Target: bacterioferritin, from a Bacillota bacterium.

Target sequence: MQGDPRLIEALNALLADELAAINQYVVHAEMCEDWGYGKLHESFEKRAITEMRHAEELIGRILFLGGKPIVTKLTSIQIGDDVPKQLEFDRQAEERAIKAYNDAIALAAEVGDNATKDMLVEILKDEDQHMDELEELLEQIEHMTLPIFLTTQVG

Starting binder: HEKRKFTDPSYLEIRRELESELRAFQTALLLQAGLPKEDVDAIVDMAFRKVAETGLTSDASYLAQMNGFLLAVEEGISPEEGVDRQIAVEKAKQ

Co-folded model of the target and the binder:
């Protein structure tokens, strides 16, 4: 099938964001594992698994629309050197993703591709949940202080 | 710490899920590049065996495989060469 070129371009921009998020979240997971924060390690890994699923869906849709997936032009990643920085960089990544998915959803509707729109809406629900989780962890750090919060993350 | 990871049911389940998603991702990339399924399965299995021999952490091995397959698709090189290059990248981070 031949899709709208603007939609294919938007899907590739989303793919670049997803591939960057996977790398960023896995690196943060590895760092937390090395520090002994097993609960944070598992949280980052689960989030990365979800982002991998999103990348698979985007690649498949781009190919169905007759586009070429661009898999080596990742957006920049930001690696935090401590847990609060990691959570804040990941929150910023989710915030950018939410905006980009909303823009792509509007474009999919504009070009009359409701199957793409529906797929992107389901992905956006995952990004909203990720944002909520990250904001909750950052709030916990603010409320209980970092040393106390980290004791809850040992595993 | 390390012993808990190999015997903890919840940790083992997370690792199985990660492996399953990585296999699905690699399979989708290669099938969409036009390779027959029997060749794809063999290549994916070989990639898993290759990273297991490296001494990398589980997360670094995951990155090497994922990014290696992405590189292979983009540059039109073999998945084995893509993975080899990314193993080198991950080892350089240590």
């Amino acid at each position: 099938m031949q899709g709208d070129p603007r939609l294919i371009e938007a899907l590739n921009a989303l793919l670049a964001d997803e591939l960057a998020a996977i790398n960023q979240y896995v690196v943060h997971a590895e760092m937390c594992e090395d520090w002994g924060y097993g609960k944070l390690h598992e949280s980052f890994e689960k989030r990365a698994i979800t982002e991998m699923r999103h990348a698979e869906e985007l690649i498949g849709r781009i190919l169905f629309l007759g586009g070429k997936p661009i898999v080596t032009k990742l957006t920049s990643i930001q690696i935090g050197d401590d847990v609060p920085k990691q959570l804040e960089f990941d929150r910023q990544a989710e915030e950018r993703a939410i905006k980009a998915y909303n823009d792509a959803i509007a474009l999919a509707a504009e070009v009359g591709d409701n199957a793409t729109k529906d797929m992107l809406v389901e992905i956006l629900k995952d990004e909203d949940q990720h944002m909520d989780e990250l904001e909750e962890l950052l709030e916990q750090i603010e409320h209980m202080t970092l040393p106390i919060f980290l004791t809850t993350q040992v595993g | 710490h390390e012993k808990r990871k190999f015997t903890d049911p919840s940790y083992l389940e997370i690792r199985r899920e990660l492996e399953s998603e990585l296999r699905a991702f690699q399979t989708a990339l290669l099938l969409q590049a036009g390779l027959p399924k029997e060749d794809v399965d063999a290549i994916v299995d070989m990639a898993f065996r290759k990273v297991a021999e490296t001494g990398l952490t589980s997360d670094a091995s995951y990155l090497a495989q994922m990014n290696g397959f992405l590189l292979a698709v983009e540059e039109g090189i073999s998945p084995e060469e893509g993975v080899d290059r990314q193993i080198a990248v991950e080892k350089a981070k240590q």

Every structure and every effect below is inferred from how a structure prediction model rates the interface; nothing is measured.

## Trial 1: position 32

The swap is p.Gln32Glu, on the binder's first helix. Gln32 packs against the target's Leu63. The change is computed to be unfavorable, so the starting design remains the incumbent. The model gives Glu32 no reliable placement. One possible cost is a negative charge replacing a neutral side chain beside a hydrophobic leucine.

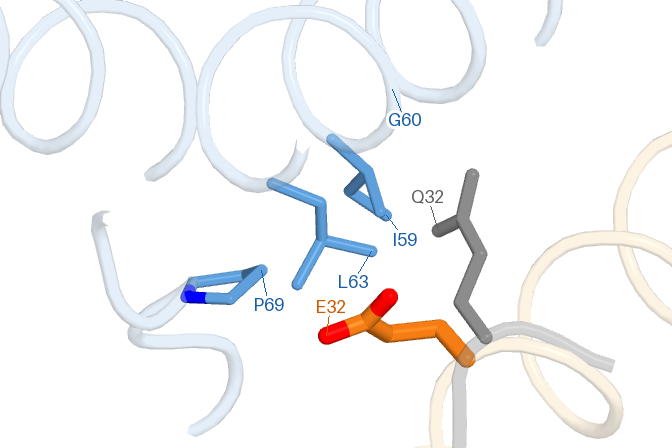
Close-up of p.Gln32Glu laid onto the earlier design's pose, with the old side chain gray, the new one orange, and target residues Ile59, Gly60, Leu63 and Pro69 blue. Each close-up shows one of several predicted models, with close polar atoms joined by dashes; some don't hold up in repeat predictions, and the text doesn't count them.

## Trial 2: positions 14, 17, 21 and 32

The swaps are p.Ile14Asp + p.Glu17Asp + p.Glu21Phe + p.Gln32Glu, all on helix 1. In the incumbent, Ile14 lies against the target's Glu42 and Lys46. Glu17 packs on Ile49 and forms a salt bridge with Arg53. Glu21 also pairs with Arg53 but sits close to Glu56, a like charge, and Gln32 touches Leu63.

Together they bring a predicted gain and become the incumbent. The binder shifts in its pose: Phe21 now packs among the target's Leu19, Ile22, Met52 and Ala55, while Asp17 keeps the Arg53 salt bridge. Asp14 rests on Ile49, and Glu32 has no steady partner. An aromatic ring suits those hydrophobic neighbors, which may contribute, but the four swaps cannot be separated.

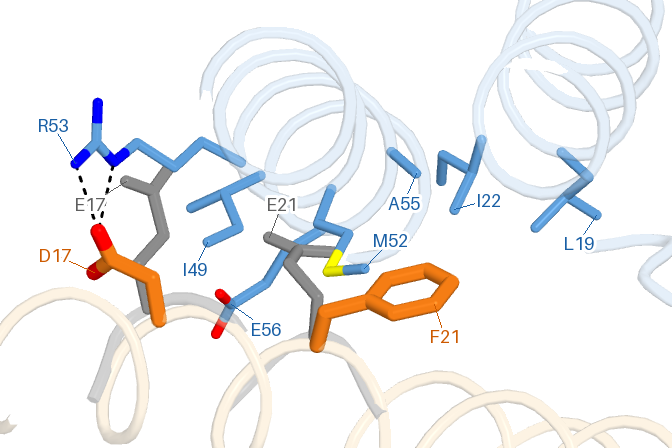
Close-up of p.Glu21Phe and p.Glu17Asp, the old binder laid onto the new pose, near target residues Leu19, Ile22, Ile49, Met52, Arg53, Ala55 and Glu56.

## Trial 3: position 59

The swap is p.Asp59Glu, on helix 3. Asp59 packs on the target's Val26 and Glu30, with the like charges of Glu30 and Glu45 nearby. The swap is predicted to destabilize the complex by a large margin, and the incumbent stays. Glu59 gets no dependable pose. Both residues carry the same charge and differ by one carbon in length, so the contacts do not explain the size of the loss.

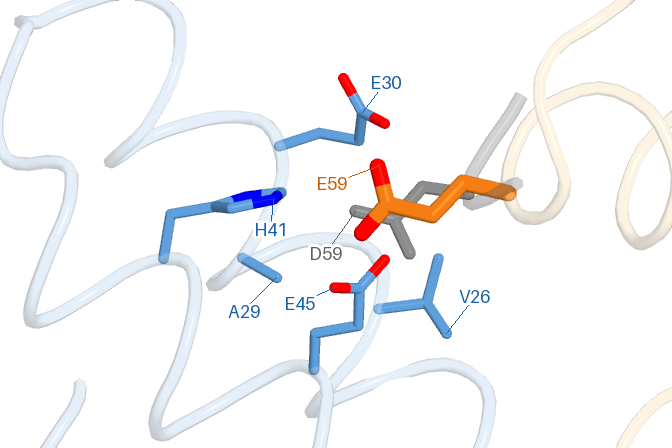
Close-up of p.Asp59Glu near target residues Val26, Ala29, Glu30, His41 and Glu45.

## Trial 4: positions 21 and 32

The swaps are p.Phe21Trp + p.Glu32Lys. Phe21 sits among Leu19, Ile22, Met52 and Ala55 of the target; Glu32 holds no steady contact. A large predicted loss follows, and the pair is dropped. Neither new side chain is placed with confidence. Tryptophan is bulkier than phenylalanine and may not fit, though the lysine could share the blame.

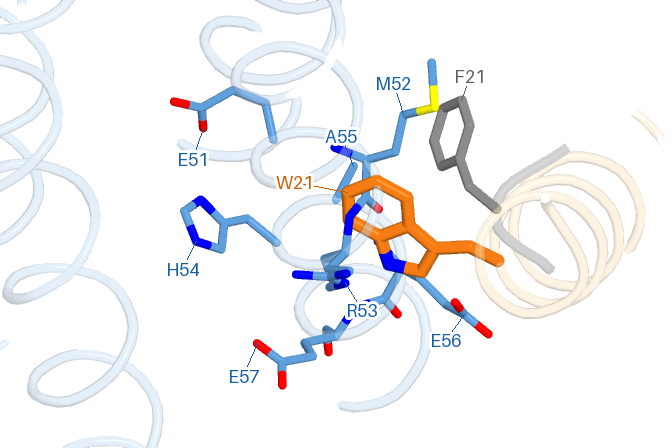
Close-up of p.Phe21Trp laid onto the earlier design's pose, near target residues Glu51, Met52, Arg53, His54, Ala55, Glu56 and Glu57.

## Trial 5: positions 18 and 25

The swaps are p.Leu18Lys + p.Phe25Leu, on helix 1. Leu18 packs on the target's Met52, and Phe25 on Leu19 and Val71. The pair is computed to be roughly neutral, so the incumbent is kept. Lys18 gains a salt bridge with the target's Glu45 while touching Ile49 and Met52, and Leu25 keeps both of the old contacts. That continuity probably explains why so little changes.

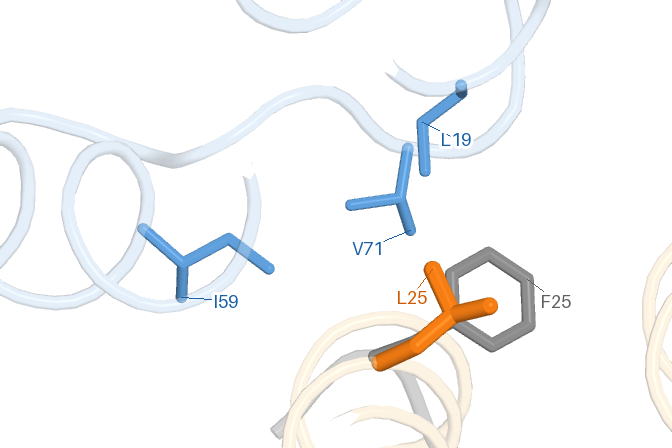
Close-up of p.Phe25Leu near target residues Leu19, Ile59 and Val71.

## Trial 6: positions 21 and 62

The swaps are p.Phe21Met + p.Tyr62Lys. Phe21 keeps its hydrophobic surroundings in the incumbent. Tyr62, on helix 3, packs on the target's Ile22, Val26 and Met52 and hydrogen-bonds to Asn23. The combination is expected to hurt badly and is not carried forward. Neither new residue has a trustworthy pose. Both swaps remove an aromatic ring, and Lys62 also brings charge to a largely hydrophobic spot; either could matter.

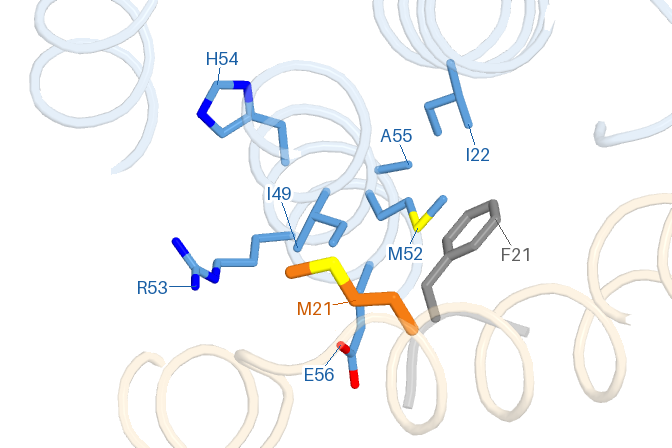
Close-up of p.Phe21Met laid onto the earlier design's pose, near target residues Ile22, Ile49, Met52, Arg53, His54, Ala55 and Glu56.

## Trial 7: positions 21 and 29

The swaps are p.Phe21Val + p.Leu29Gln. Phe21 fills the same site as before, and Leu29, further along helix 1, packs on the target's Val71 and Thr72. The pair is computed to be strongly unfavorable, leaving the incumbent in place. The model settles on no clear position for either residue. Valine is much smaller than phenylalanine, and glutamine is more polar than leucine, so lost hydrophobic contact is a likely cause.

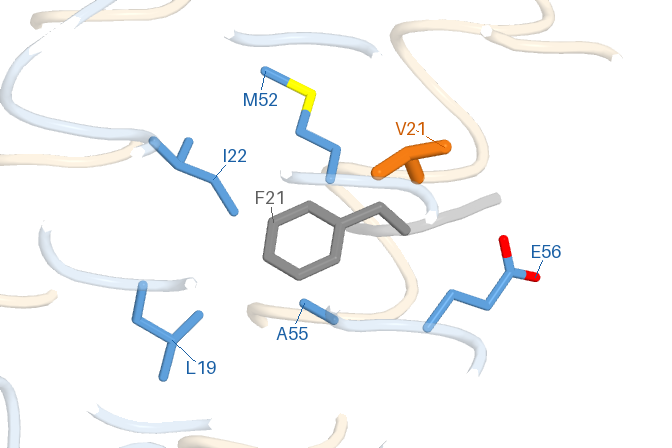
Close-up of p.Phe21Val near target residues Leu19, Ile22, Met52, Ala55 and Glu56.

## Trial 8: positions 17, 21, 26 and 66

The swaps are p.Asp17Glu + p.Phe21Glu + p.Gln26Met + p.Met66Tyr. Asp17 packs on the target's Ile49 and pairs with Arg53, and Phe21 occupies its hydrophobic site. Gln26 has no steady contact, and Met66, on helix 3, only grazes Leu19 and Asn23. The set is predicted to destabilize the complex severely, and the incumbent survives. None of the four is confidently placed. A charged Glu21 among hydrophobic residues is a plausible contributor, but not an isolated one.

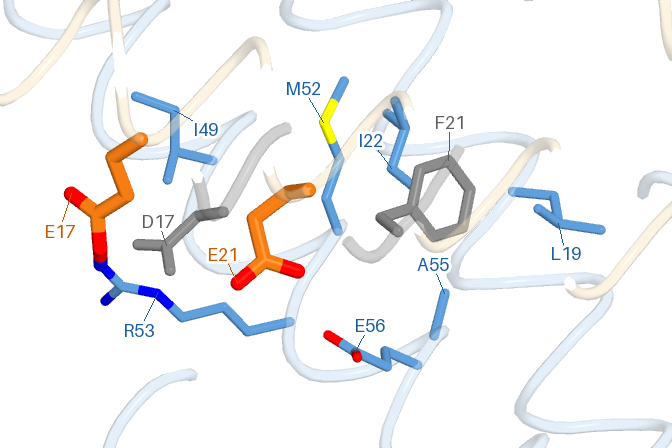
Close-up of p.Phe21Glu and p.Asp17Glu near target residues Leu19, Ile22, Ile49, Met52, Arg53, Ala55 and Glu56.

## Trial 9: position 21

The swap is p.Phe21Tyr, alone. Phe21 still packs on the target's Leu19, Ile22, Met52 and Ala55. The result is a large predicted loss, so phenylalanine stays. Tyr21 has no confident pose. The two side chains differ only by a hydroxyl, which suggests that even this small polar addition is poorly tolerated here.

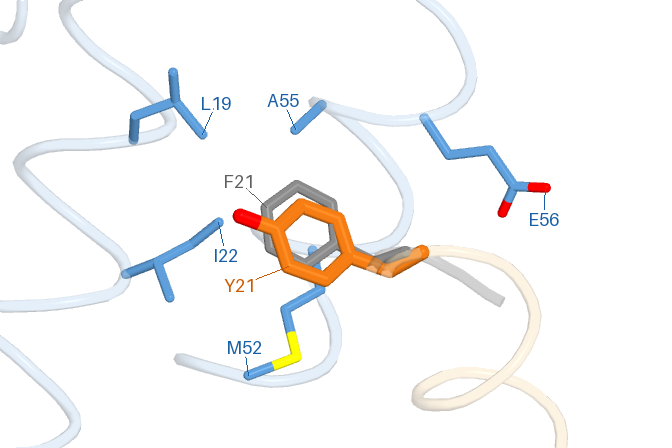
Close-up of p.Phe21Tyr near target residues Leu19, Ile22, Met52, Ala55 and Glu56.

## Trial 10: positions 14, 28, 59 and 62

The swaps are p.Asp14Leu + p.Ala28Lys + p.Asp59Ser + p.Tyr62Phe. Asp14 packs on the target's Ile49 and Ala28 on Pro69. Asp59 touches Val26 and Glu30 near like charges, and Tyr62 combines hydrophobic packing with its hydrogen bond to Asn23. Together they are expected to hurt a great deal, and all four are discarded. No new side chain is reliably posed. Phe62 lacks the hydroxyl of tyrosine, a possible cost among several.

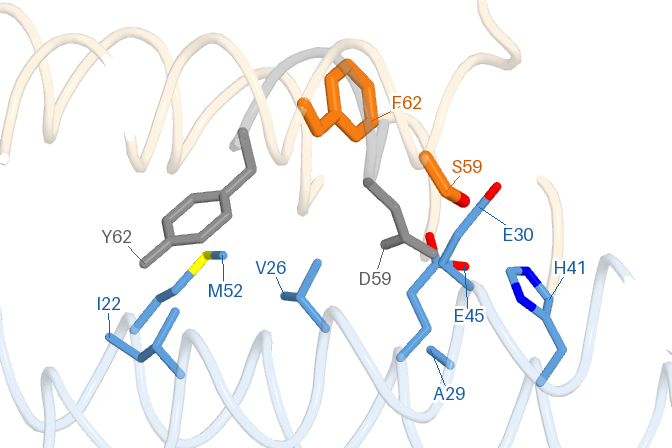
Close-up of p.Asp59Ser and p.Tyr62Phe near target residues Ile22, Val26, Ala29, Glu30, His41, Glu45 and Met52.

## Trial 11: positions 4 and 59

The swaps are p.Arg4Gly + p.Asp59Glu. Arg4, in the binder's N-terminal loop, forms a salt bridge with the target's Glu45; Asp59 is as before. This pair is computed to be favorable and becomes the incumbent. Gly4 touches nothing steadily. Glu59 keeps Val26 and Glu30 and adds a hydrogen bond to His41, though Glu33 and Glu45 are like charges nearby. That bond may help, but the contacts do not explain why Glu59 fares well here and poorly alone in trial 3.

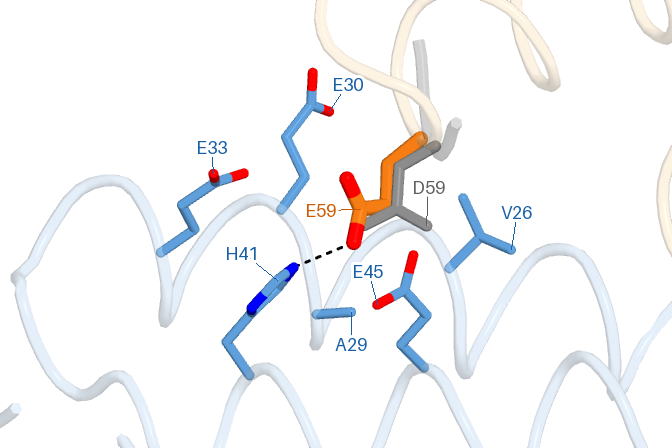
Close-up of p.Asp59Glu near target residues Val26, Ala29, Glu30, Glu33, His41 and Glu45.

## Trial 12: position 29

The swap is p.Leu29Pro. Leu29 packs on the target's Val71 and Thr72. The change is predicted to destabilize the complex heavily, and the incumbent keeps its leucine. Pro29 has no confident pose. Proline tends to disrupt helices, and this position lies within one, so damage to the binder's own fold is a likely reason.

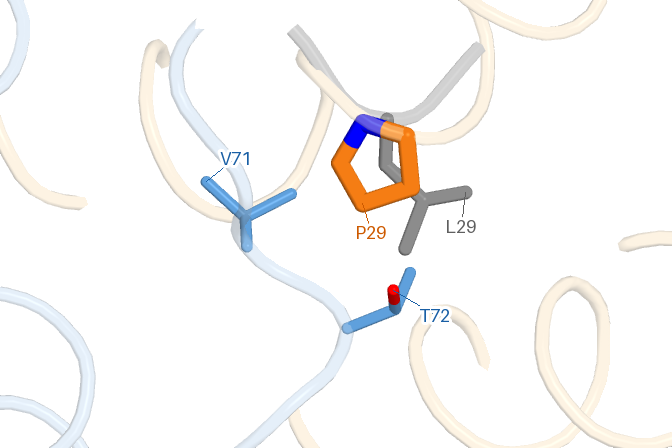
Close-up of p.Leu29Pro laid onto the earlier design's pose, near target residues Val71 and Thr72.

## Trial 13: position 66

The swap is p.Met66Phe, on helix 3. Met66 packs on the target's Leu19. Here there is a predicted gain, and Phe66 enters the incumbent. It keeps Leu19 and adds Asn23 and Leu74. The likely reason is the larger hydrophobic surface of the ring.

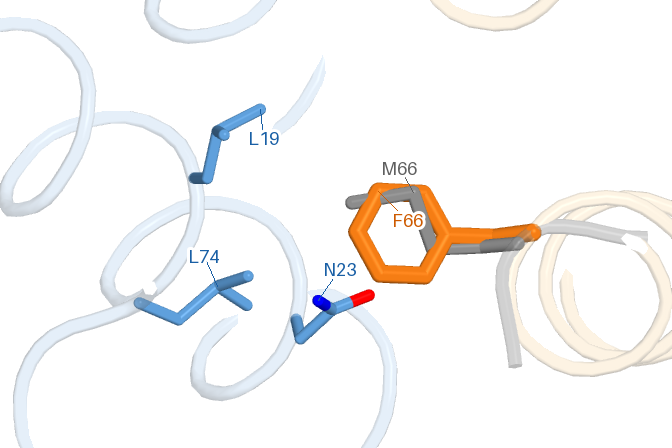
Close-up of p.Met66Phe near target residues Leu19, Asn23 and Leu74.

## Trial 14: positions 58 and 88

The swaps are p.Ser58Phe + p.Ala88Arg. Ser58, at helix 3, scarcely meets the target's Glu45, and Ala88, on helix 4, touches nothing steadily. The pair is expected to help and is carried forward. Phe58 now packs on Glu45 and Ile49, while Arg88 still has no steady contact. Added hydrophobic contact with Ile49 may account for the gain, though Arg88 is not ruled out.

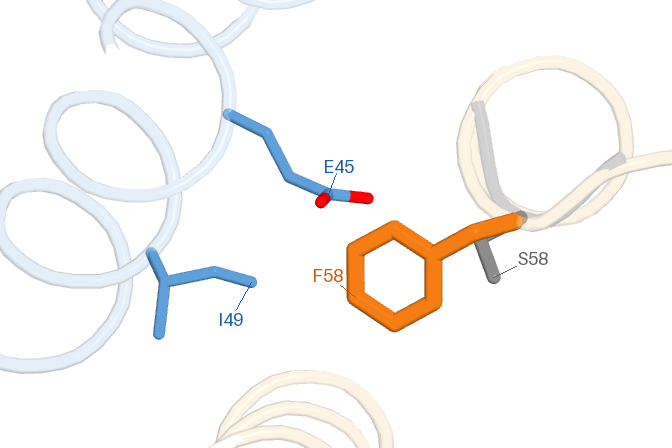
Close-up of p.Ser58Phe near target residues Glu45 and Ile49.

## Trial 15: position 4

The swap is p.Gly4Arg. Gly4 has no steady contact with the target. The change is predicted to stabilize the complex by a large margin and becomes the incumbent. Arg4 forms a salt bridge with the target's Glu45, and neighboring Lys3 now packs on Glu33 and Asp34 and pairs with Asp34. Opposite charges meeting in this acidic region are the probable reason.

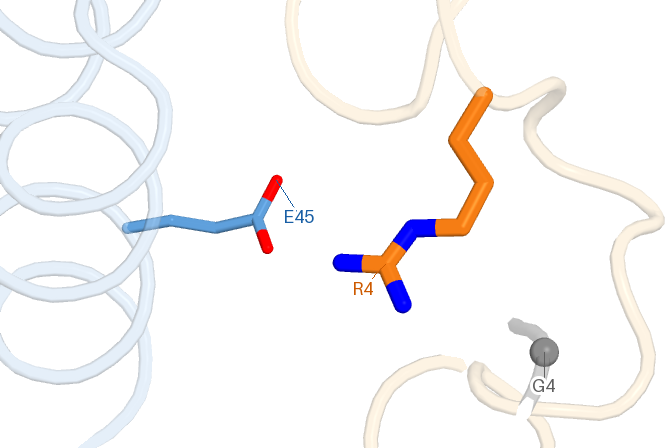
Close-up of p.Gly4Arg, the old binder laid onto the new pose, near target residue Glu45.

## Trial 16: position 3

The swap is p.Lys3Arg. Lys3 packs on the target's Glu33 and Asp34, with a salt bridge to Asp34. The effect is computed to be negligible, so lysine is retained. Arg3 makes the same contacts, as its matching positive charge would suggest.

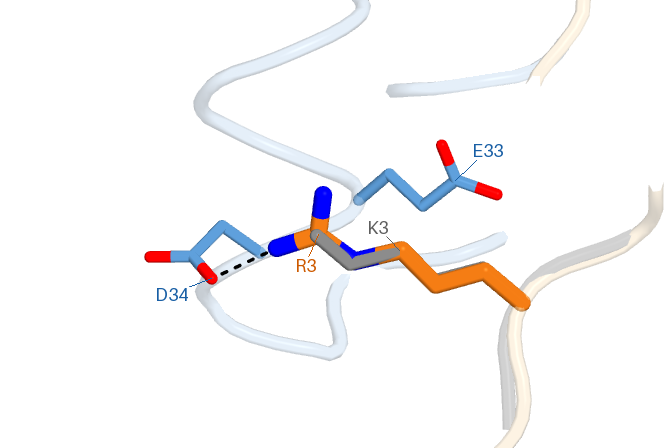
Close-up of p.Lys3Arg near target residues Glu33 and Asp34.

## What this target wants

The overall best is the design from trial 15, with a large predicted gain over the start.

Final binder: HEKRKFTDPSYLEDRRDLESFLRAFQTALLLEAGLPKEDVDAIVDMAFRKVAETGLTFEASYLAQFNGFLLAVEEGISPEEGVDRQIRVEKAKQ

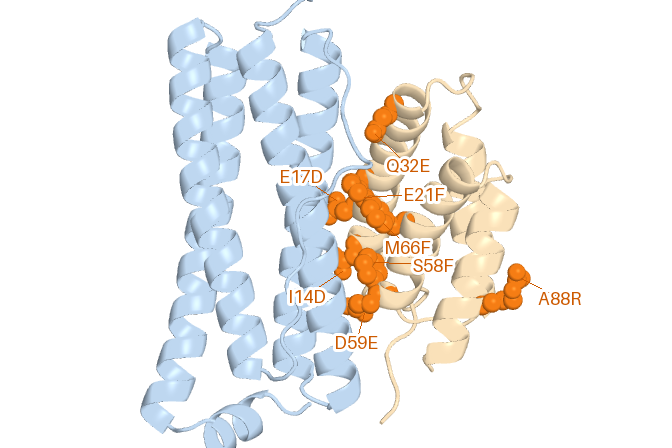
The whole final complex, target pale blue and binder pale orange, with side chains that differ from the start shown as orange spheres.

The predictions favor a hydrophobic core. Position 21 wants phenylalanine against the target's Leu19, Ile22, Met52 and Ala55: tyrosine alone is a large loss, and tryptophan, methionine, valine and glutamate all appear in losing combinations. Phenylalanine also suits position 66, near Asn23 and Leu74, and probably position 58, beside Ile49. Position 29 favors leucine near Val71; proline is to be avoided. Tyr62 is best kept, though its replacements were never tested alone. Positions 18 and 25 look more tolerant.

Around the core, charge matters. The target's Glu33, Asp34 and Glu45 favor positive side chains at positions 3 and 4, where lysine and arginine serve equally at position 3. Asp17 answers Arg53. Extra negative charge near the acidic residues is a risk, yet Glu59, which hydrogen-bonds to His41, sits in the best design. Its value seems to depend on context, as does that of Glu32, which hurts alone at the start but ends up hydrogen-bonded to Thr72 and to the backbone of Val71.